Q: The target is a bacterial DUF2190 family protein: MASGPAKFVQEGGSIDYTPGADVLVGAVVVQADLIGITQAPIKAGQLGSIAVTGVFDFNKAVGAGSAIPAGTLTYWDAAAQNATKNAAAGANKLIGKAVKATVDADTIVRVRLQQ

The starting antibody Fv, numbered sequentially along its heavy (H:) and light (L:) chains, is: VH: EVQLVQSGAEVKKPGASVKVSCKASGYTFIDYEIYWVRQAPGQGLEWIGEIFTFDGSTNFNEKFKSRATLTVDTSTSTAYLELSSLRSEDTAVYYCARAVREFYWGQGTLVTVSS VL: DIQMTQSPSSLSASVGDRVTITCKASQNIDKYLAWFQQKPGKAPKGLIRSADTLLSGVPSRFSGSGSGTDFTLTISSLQPEDFATYYCQQTRSTTYTFGQGTKVEIK

Backbone model:
């Protein structure tokens, strides 16, 4: 049986990642438009993995107008290290969709990764 | 393909109001903010505000906050800018835009305010 | 509001020239900076997002650099279709302010 130019490697729920510096568990890793989450600490130079699917709780911006409705696209503000509904004209990278509504005072938002 | 099609040119007298429409197609309207920008003849670009189409919440340039209203009609995938208490200084081309990953602009709507 | 100041306000250049336009923010905006090209009678066209990321369909002679408060748009070899007005815009925080523009004219 002939095969095309592609070959199966893995299911792809997590992918390989070798950080340049020590990273803690729950680090949000941005690789261009790809968002991944570490699920264990990884030392600099060590091969580890980041989750690229699943549902995660993210720190959320607080204050007036910061509520994120359920079902909306949610973005990562890498400068503030917070999830936000604000795309900042495309400067904030897409995480996925919020699975539960939040209010302005909430410090956490639950987001299903979607890339 | 993504398109933003705006209503036609308007001529208004000082003190009147104008309502500019922006009809979106080619994408899921409630997923993305709509921005409004204007440009007076021979002048630069001026950001007016944005509307989150999912829930109708807004952010404004303070300069316009007391006179500008942004709304959406999700059933027609249309955003609206209304500017009241018009002055001759409000003569400009008004643009709507969607700016996530790529920038998509409406064709512009000339609003002329003259006595 | 974060003020955005472009330099120069205008410049004259010849086809093939290297052109550099700068944009300075009144406070740190990290890399939350976009560049636009606008020709007379047309809507602006996006060139660069996130200070240095070239948008789809934009020629590789355009490049952006900078972080914090100082940003640069470079056209490595000016072409006839590049005579236009260029704007920067910060998107760190609302109001998403534009620079005043830089007009690039044929010499």
């Amino acid at each position: 049986m002939a095969s095309g130019p592609a070959k199966f490697v893995q299911e792809g729920g997590s992918i390989d990642y070798t950080p340049g510096a020590d990273v803690l568990v729950g680090a949000v890793v941005v690789q261009a438009d790809l968002i991944g989450i570490t699920q264990a600490p990884i030392k600099a130079g060590q091969l580890g993995s980041i989750a690229v699917t699943g549902v995660f709780d993210f720190n959320k911006a607080v204050g007036a107008g910061s509520a994120i409705p359920a079902g909306t696209l949610t973005y990562w503000d890498a400068a503030a290290q917070n999830a936000t509904k604000n795309a900042a004209a495309g400067a904030n990278k897409l995480i996925g969709k919020a699975v539960k509504a939040t209010v302005d005072a909430d410090t956490i938002v639950r987001v299903r990764l979607q890339q | 393909e993504v398109q933003l099609v705006q209503s036609g040119a308007e001529v208004k007298k000082p003190g009147a109001s104008v309502k500019v429409s922006c009809k979106a197609s080619g994408y899921t309207f409630i997923d993305y903010e709509i921005y409004w920008v204007r440009q007076a003849p021979g002048q630069g670009l001026e950001w007016i505000g944005e509307i989150f189409t999912f829930d109708g919440s807004t952010n404004f340039n303070e300069k316009f906050k007391s006179r500008a209203t942004l709304t959406v009609d999700t059933s027609t995938s249309t955003a609206y800018l209304e500017l009241s208490s018009l002055r001759s200084e409000d003569t400009a081309v008004y643009y709507c835009a969607r700016a996530v990953r790529e920038f998509y602009w409406g064709q512009g709507t000339l609003v002329t305010v003259s006595s | 509001d974060i003020q955005m100041t472009q330099s120069p306000s205008s410049l004259s250049a010849s086809v093939g020239d290297r052109v550099t336009i700068t944009c300075k923010a009144s406070q740190n905006i990290d890399k939350y900076l976009a560049w636009f090209q606008q020709k007379p009678g047309k809507a602006p066209k996006g060139l660069i997002r996130s200070a240095d990321t070239l948008l789809s369909g934009v020629p590789s002679r355009f490049s952006g650099s900078g972080s914090g408060t100082d940003f640069t748009l470079t056209i490595s070899s000016l072409q006839p279709e590049d005579f236009a007005t260029y704007y920067c815009q910060q998107t760190r925080s609302t109001t998403y302010t534009f620079g005043q523009g830089t007009k690039v004219e044929i010499k």

A: Every structure and binding effect here is a computational prediction, not a measurement.

Q: What does H:Y32->T + L:Y32->T do to affinity?

A: It reduces predicted affinity. In CDR-H1, tyrosine rests against target L73, while threonine only grazes Y75. In CDR-L1, tyrosine hydrogen-bonds to target D77 and N92 and touches A88 and A91; threonine keeps only A91. Threonine seems too short, even though L:D30 gains contact with target A79.

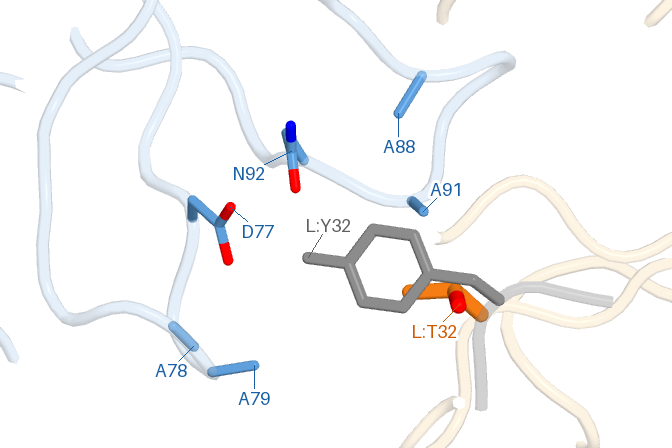
L:Y32->T near target D77, A91 and N92, with the old side chain gray, the new one orange and target residues blue. Here and below, any dashes link polar atoms that lie close in one sampled model; some don't hold up in repeat predictions, and the text doesn't count them.

Q: Does H:D31->F + L:Y32->F weaken the interaction?

A: Yes, severely, in the prediction, and no reliable complex emerges. H:D31 in CDR-H1 normally lies against target L73. Phenylalanine at L:32 lacks the hydroxyl for bonding to target D77 and N92, which may matter, but either mutation could be responsible.

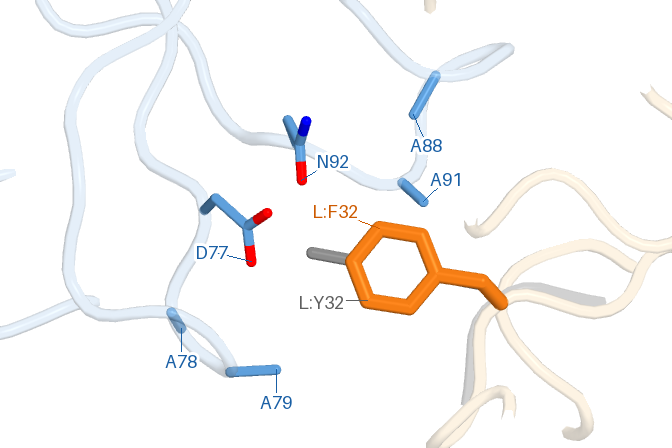
L:Y32->F beside target D77 and N92.

Q: Is binding impaired by H:F52->T + L:R49->E + L:R92->K?

A: Yes, predicted binding falls sharply, with no trustworthy placement. H:F52 in CDR-H2 covers target K85 and N86. Framework L:R49 forms a salt bridge with target D33, as CDR-L3's L:R92 does with D77. Glutamate could repel D33, although it would suit nearby target K93.

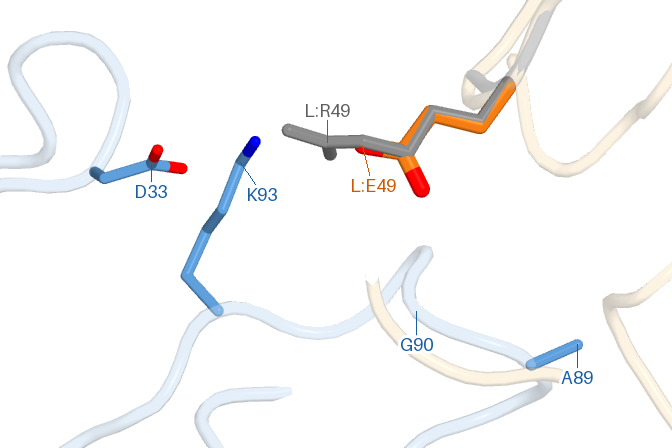
L:R49->E laid onto the baseline's pose, near target D33 and K93.

Q: Does H:Y35->M + H:F103->I bind less or more avidly than the baseline?

A: Less avidly, as modelled. H:Y35 in CDR-H1 touches target A89 and hydrogen-bonds to its backbone, while H:F103 in CDR-H3 brushes it. Neither replacement holds a contact, and L:Y96 loses its bond to target N86. The rings may help shape a pocket around A89.

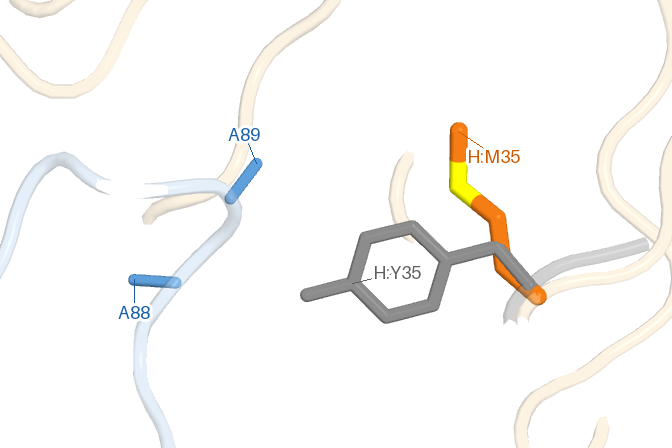
H:Y35->M near target A88 and A89.

Q: How does H:A99->F + L:D30->Y affect affinity?

A: It raises predicted affinity, and this variant becomes the baseline. In CDR-H3, H:F99 keeps the contact with target A89 but loses a backbone hydrogen bond to G90. In CDR-L1, L:Y30 settles against target A79, which aspartate hardly reaches. Broad rings plausibly bury these alanines better.

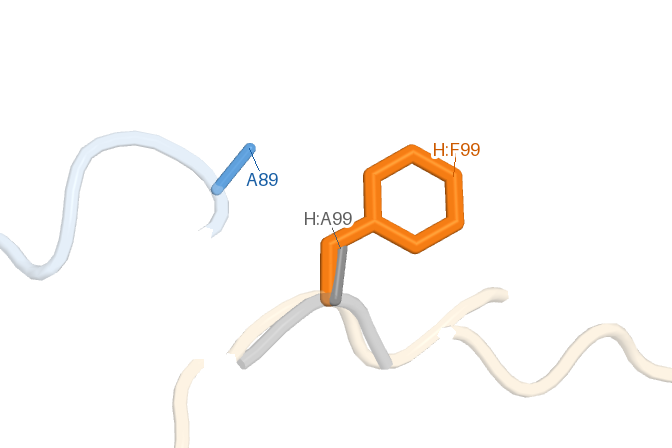
H:A99->F beside target A89.

Q: Does H:F54->R + H:R101->Y + L:Y32->H weaken the interaction?

A: No, the modelled interaction tightens, and all three mutations carry forward. In CDR-H2, H:R54 keeps phenylalanine's contacts with target P69 and T72, adding hydrogen bonds to T72 and the G71 backbone. In CDR-H3, H:101 trades contact with target D33 for G90 and L94, bonding to L94's backbone. L:H32 retains only target A91 and the N92 bond, so the heavy chain may supply the gain.

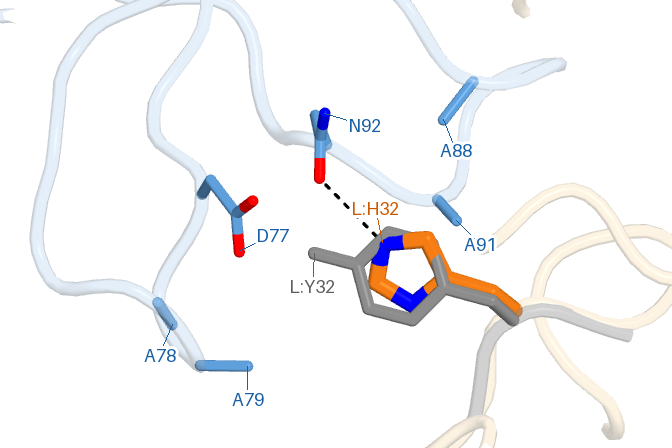
L:Y32->H near target D77, A91 and N92.

Q: Is binding impaired by H:F52->W + L:Y30->I?

A: Yes, heavily, by prediction. L:I30 still meets target A79. H:W52 gains a hydrogen bond to target K85's backbone but gives up N86, and H:R54 loses target P69. The bulkier ring may unsettle CDR-H2.

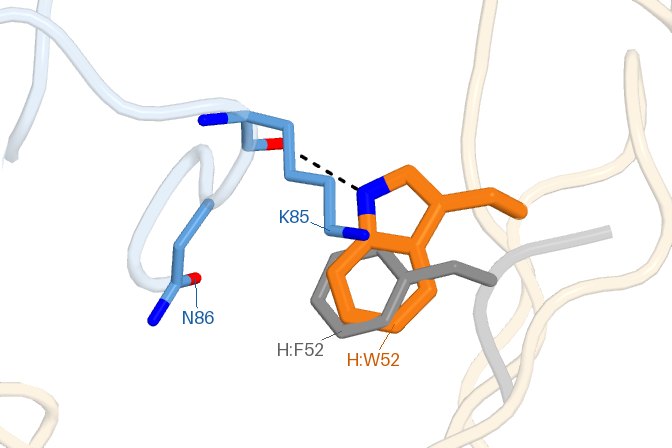
H:F52->W beside target K85 and N86.

Q: Does H:E33->S + H:F52->T bind less or more avidly?

A: Far less avidly, the prediction says, with no dependable pose. In the baseline, H:E33 in CDR-H1 skims target K85, N86 and A87, and H:F52 covers the first two. Shrinking both probably leaves this loop unsupported.

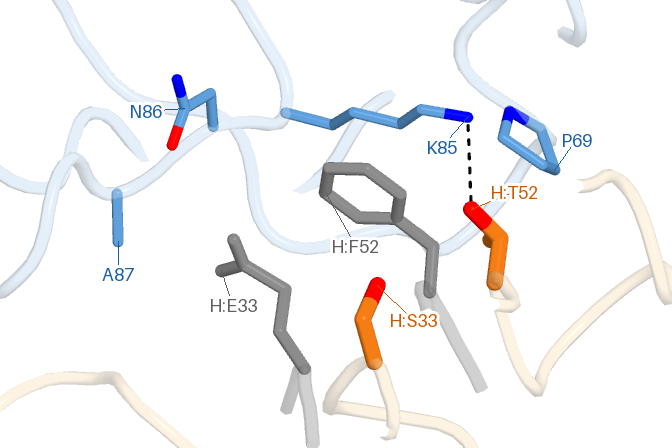
H:F52->T + H:E33->S near target K85, N86 and A87.

Q: What does H:D55->E + H:F99->Y do to affinity?

A: It lowers computed affinity. H:55 in CDR-H2 keeps target P69 and its K85 salt bridge, and H:99 keeps A89, so their own contacts don't explain it. Elsewhere, L:S50 gains a bond to target G90's backbone, but H:Y101 loses packing against target L94 and L:H32 loses its N92 bond.

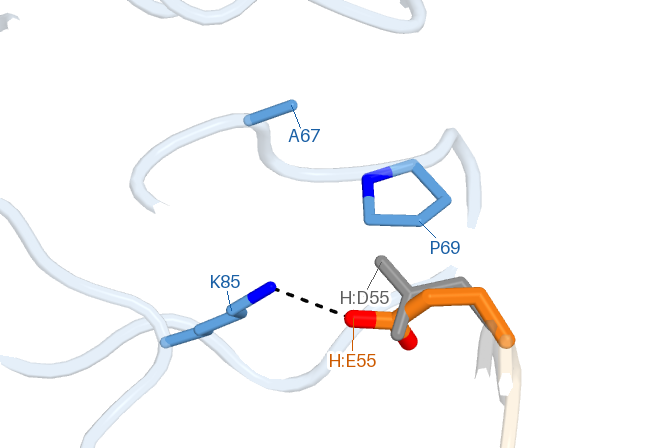
H:D55->E near target P69 and K85.

Q: Does H:Y35->V + H:F52->I weaken the interaction?

A: Yes, greatly, in the model, leaving no credible complex. H:Y35 only grazes target A88 and A89 in this baseline. Isoleucine keeps H:52 hydrophobic but may not substitute for a flat ring over target K85 and N86.

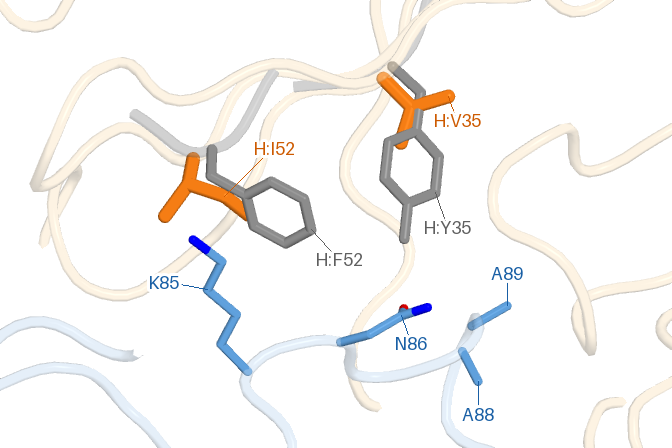
H:F52->I + H:Y35->V near target K85, N86 and A89.

Q: Is binding impaired by H:Y101->K + L:R92->Y?

A: Yes, a large drop is predicted. H:K101 abandons target G90 and L94 and scarcely reaches D33. Neutral L:Y92 loses the salt bridge with target D77 and just brushes A79. L:H32's bond to target N92 also goes, and L:S50's new bond to G90 apparently cannot compensate.

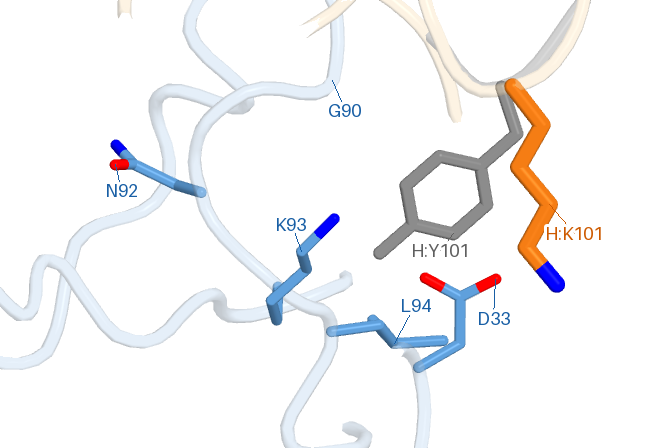
H:Y101->K near target D33, G90 and L94.

Q: Does H:D31->E + H:V100->T + L:T91->A bind less or more avidly?

A: Less avidly, as computed. H:E31 adds a salt bridge with target K97, and H:100 in CDR-H3 exchanges contact with A87 for a backbone bond to G90. H:Y101 and L:S50 gain bonds too. But L:91 in CDR-L3 loses target A89 and, lacking a hydroxyl, its bond to the A88 backbone, while L:H32 loses N92. Those losses may outweigh the additions.

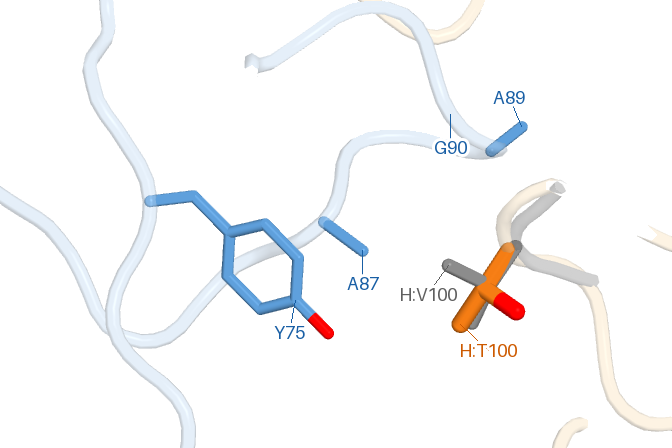
H:V100->T near target A87 and G90.

Q: How does H:F52->Y + H:R54->Y + H:Y101->N affect affinity?

A: Predicted affinity falls steeply, and the placement is uncertain. This alters the side chains against target K85 and N86, P69 to T72, and G90 and L94 all at once, so the cause cannot be isolated.

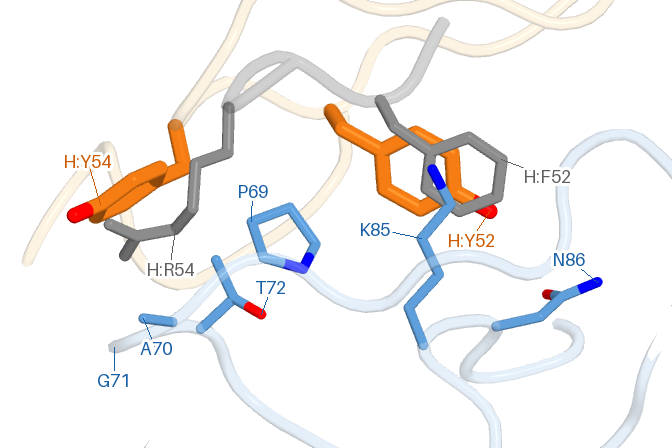
H:R54->Y + H:F52->Y near target P69, T72 and K85.

Q: Does L:H32->N + L:R92->G weaken the interaction?

A: Yes, drastically, by prediction, without a convincing pose. Glycine cannot form the salt bridge with target D77. Asparagine could still bond to target N92 but has no ring to lay against A91.

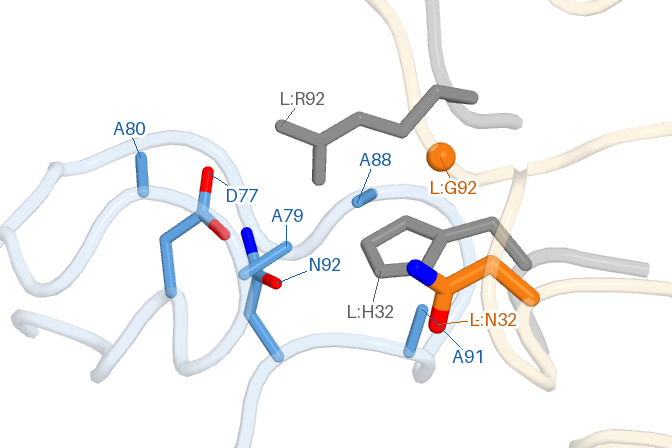
L:H32->N + L:R92->G near target D77, A91 and N92.

Q: Is binding impaired by H:D55->R + L:T91->P?

A: Yes, modelled binding is much poorer, and no clear complex forms. Arginine puts a positive charge where aspartate pairs with target K85. Proline removes the hydroxyl available to target A88's backbone and may distort CDR-L3.

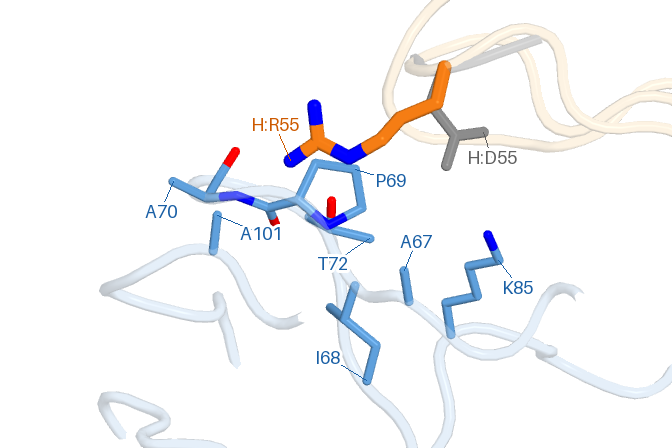
H:D55->R laid onto the baseline's pose, near target P69 and K85.

Q: Does H:S57->D + H:V100->G bind less or more avidly?

A: More avidly, as predicted, making it the new baseline. In CDR-H2, H:57's hydrogen bond to target K85 becomes a salt bridge alongside H:D55's. H:G100 gives up target A87 and only skims A89 and G90, while H:Y101 gains D33. Charge pairing, a more flexible loop or both could explain it.

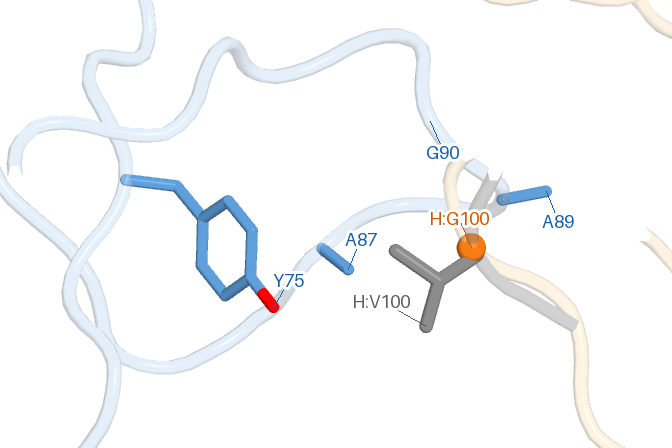
H:V100->G near target A87, A89 and G90.

Q: Which design is best overall?

A: That one, with a confidently modelled interface and predicted binding far better than the start's. It carries H:F54->R + H:S57->D + H:A99->F + H:V100->G + H:R101->Y + L:D30->Y + L:Y32->H: VH: EVQLVQSGAEVKKPGASVKVSCKASGYTFIDYEIYWVRQAPGQGLEWIGEIFTRDGDTNFNEKFKSRATLTVDTSTSTAYLELSSLRSEDTAVYYCARFGYEFYWGQGTLVTVSS VL: DIQMTQSPSSLSASVGDRVTITCKASQNIYKHLAWFQQKPGKAPKGLIRSADTLLSGVPSRFSGSGSGTDFTLTISSLQPEDFATYYCQQTRSTTYTFGQGTKVEIK

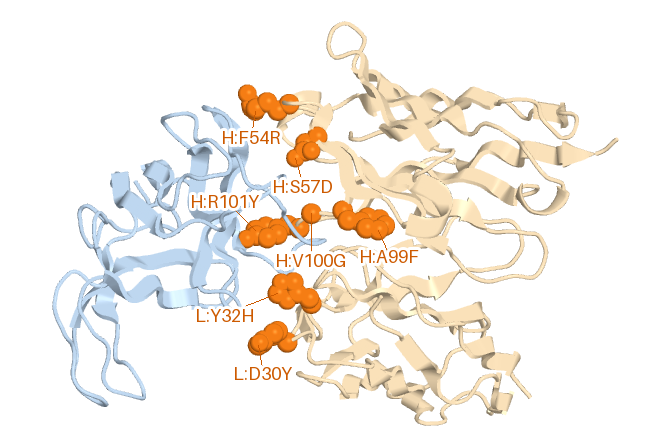
The final complex, with the target pale blue, the binder pale orange and side chains that differ from the start as orange spheres.

Q: What does this target want from a binder?

A: The predictions favor a close fit around the target's K85 to N92 loop, though mutations always come in groups, so individual roles are inferred. Charges should be matched: aspartates at H:55 and H:57 for target K85, and arginines at L:49 and L:92 for target D33 and D77.

Aromatic rings suit the small or nonpolar residues: H:F99 and H:F103 on target A89, L:Y30 on A79, H:Y32 on L73, and H:Y101 on G90 and L94, with glycine beside it at H:100. Hydrogen bonds come from H:R54 to target G71, H:E33 to A87, L:T91 to A88, L:Y96 to N86 and a polar ring at L:32 to N92.

The predictions disfavor reversing the paired charges, shrinking H:Y35 or stripping L:T91 of its hydroxyl. Above all, they favor keeping H:F52 and L:R92, since every variant that replaces either is predicted to bind far worse.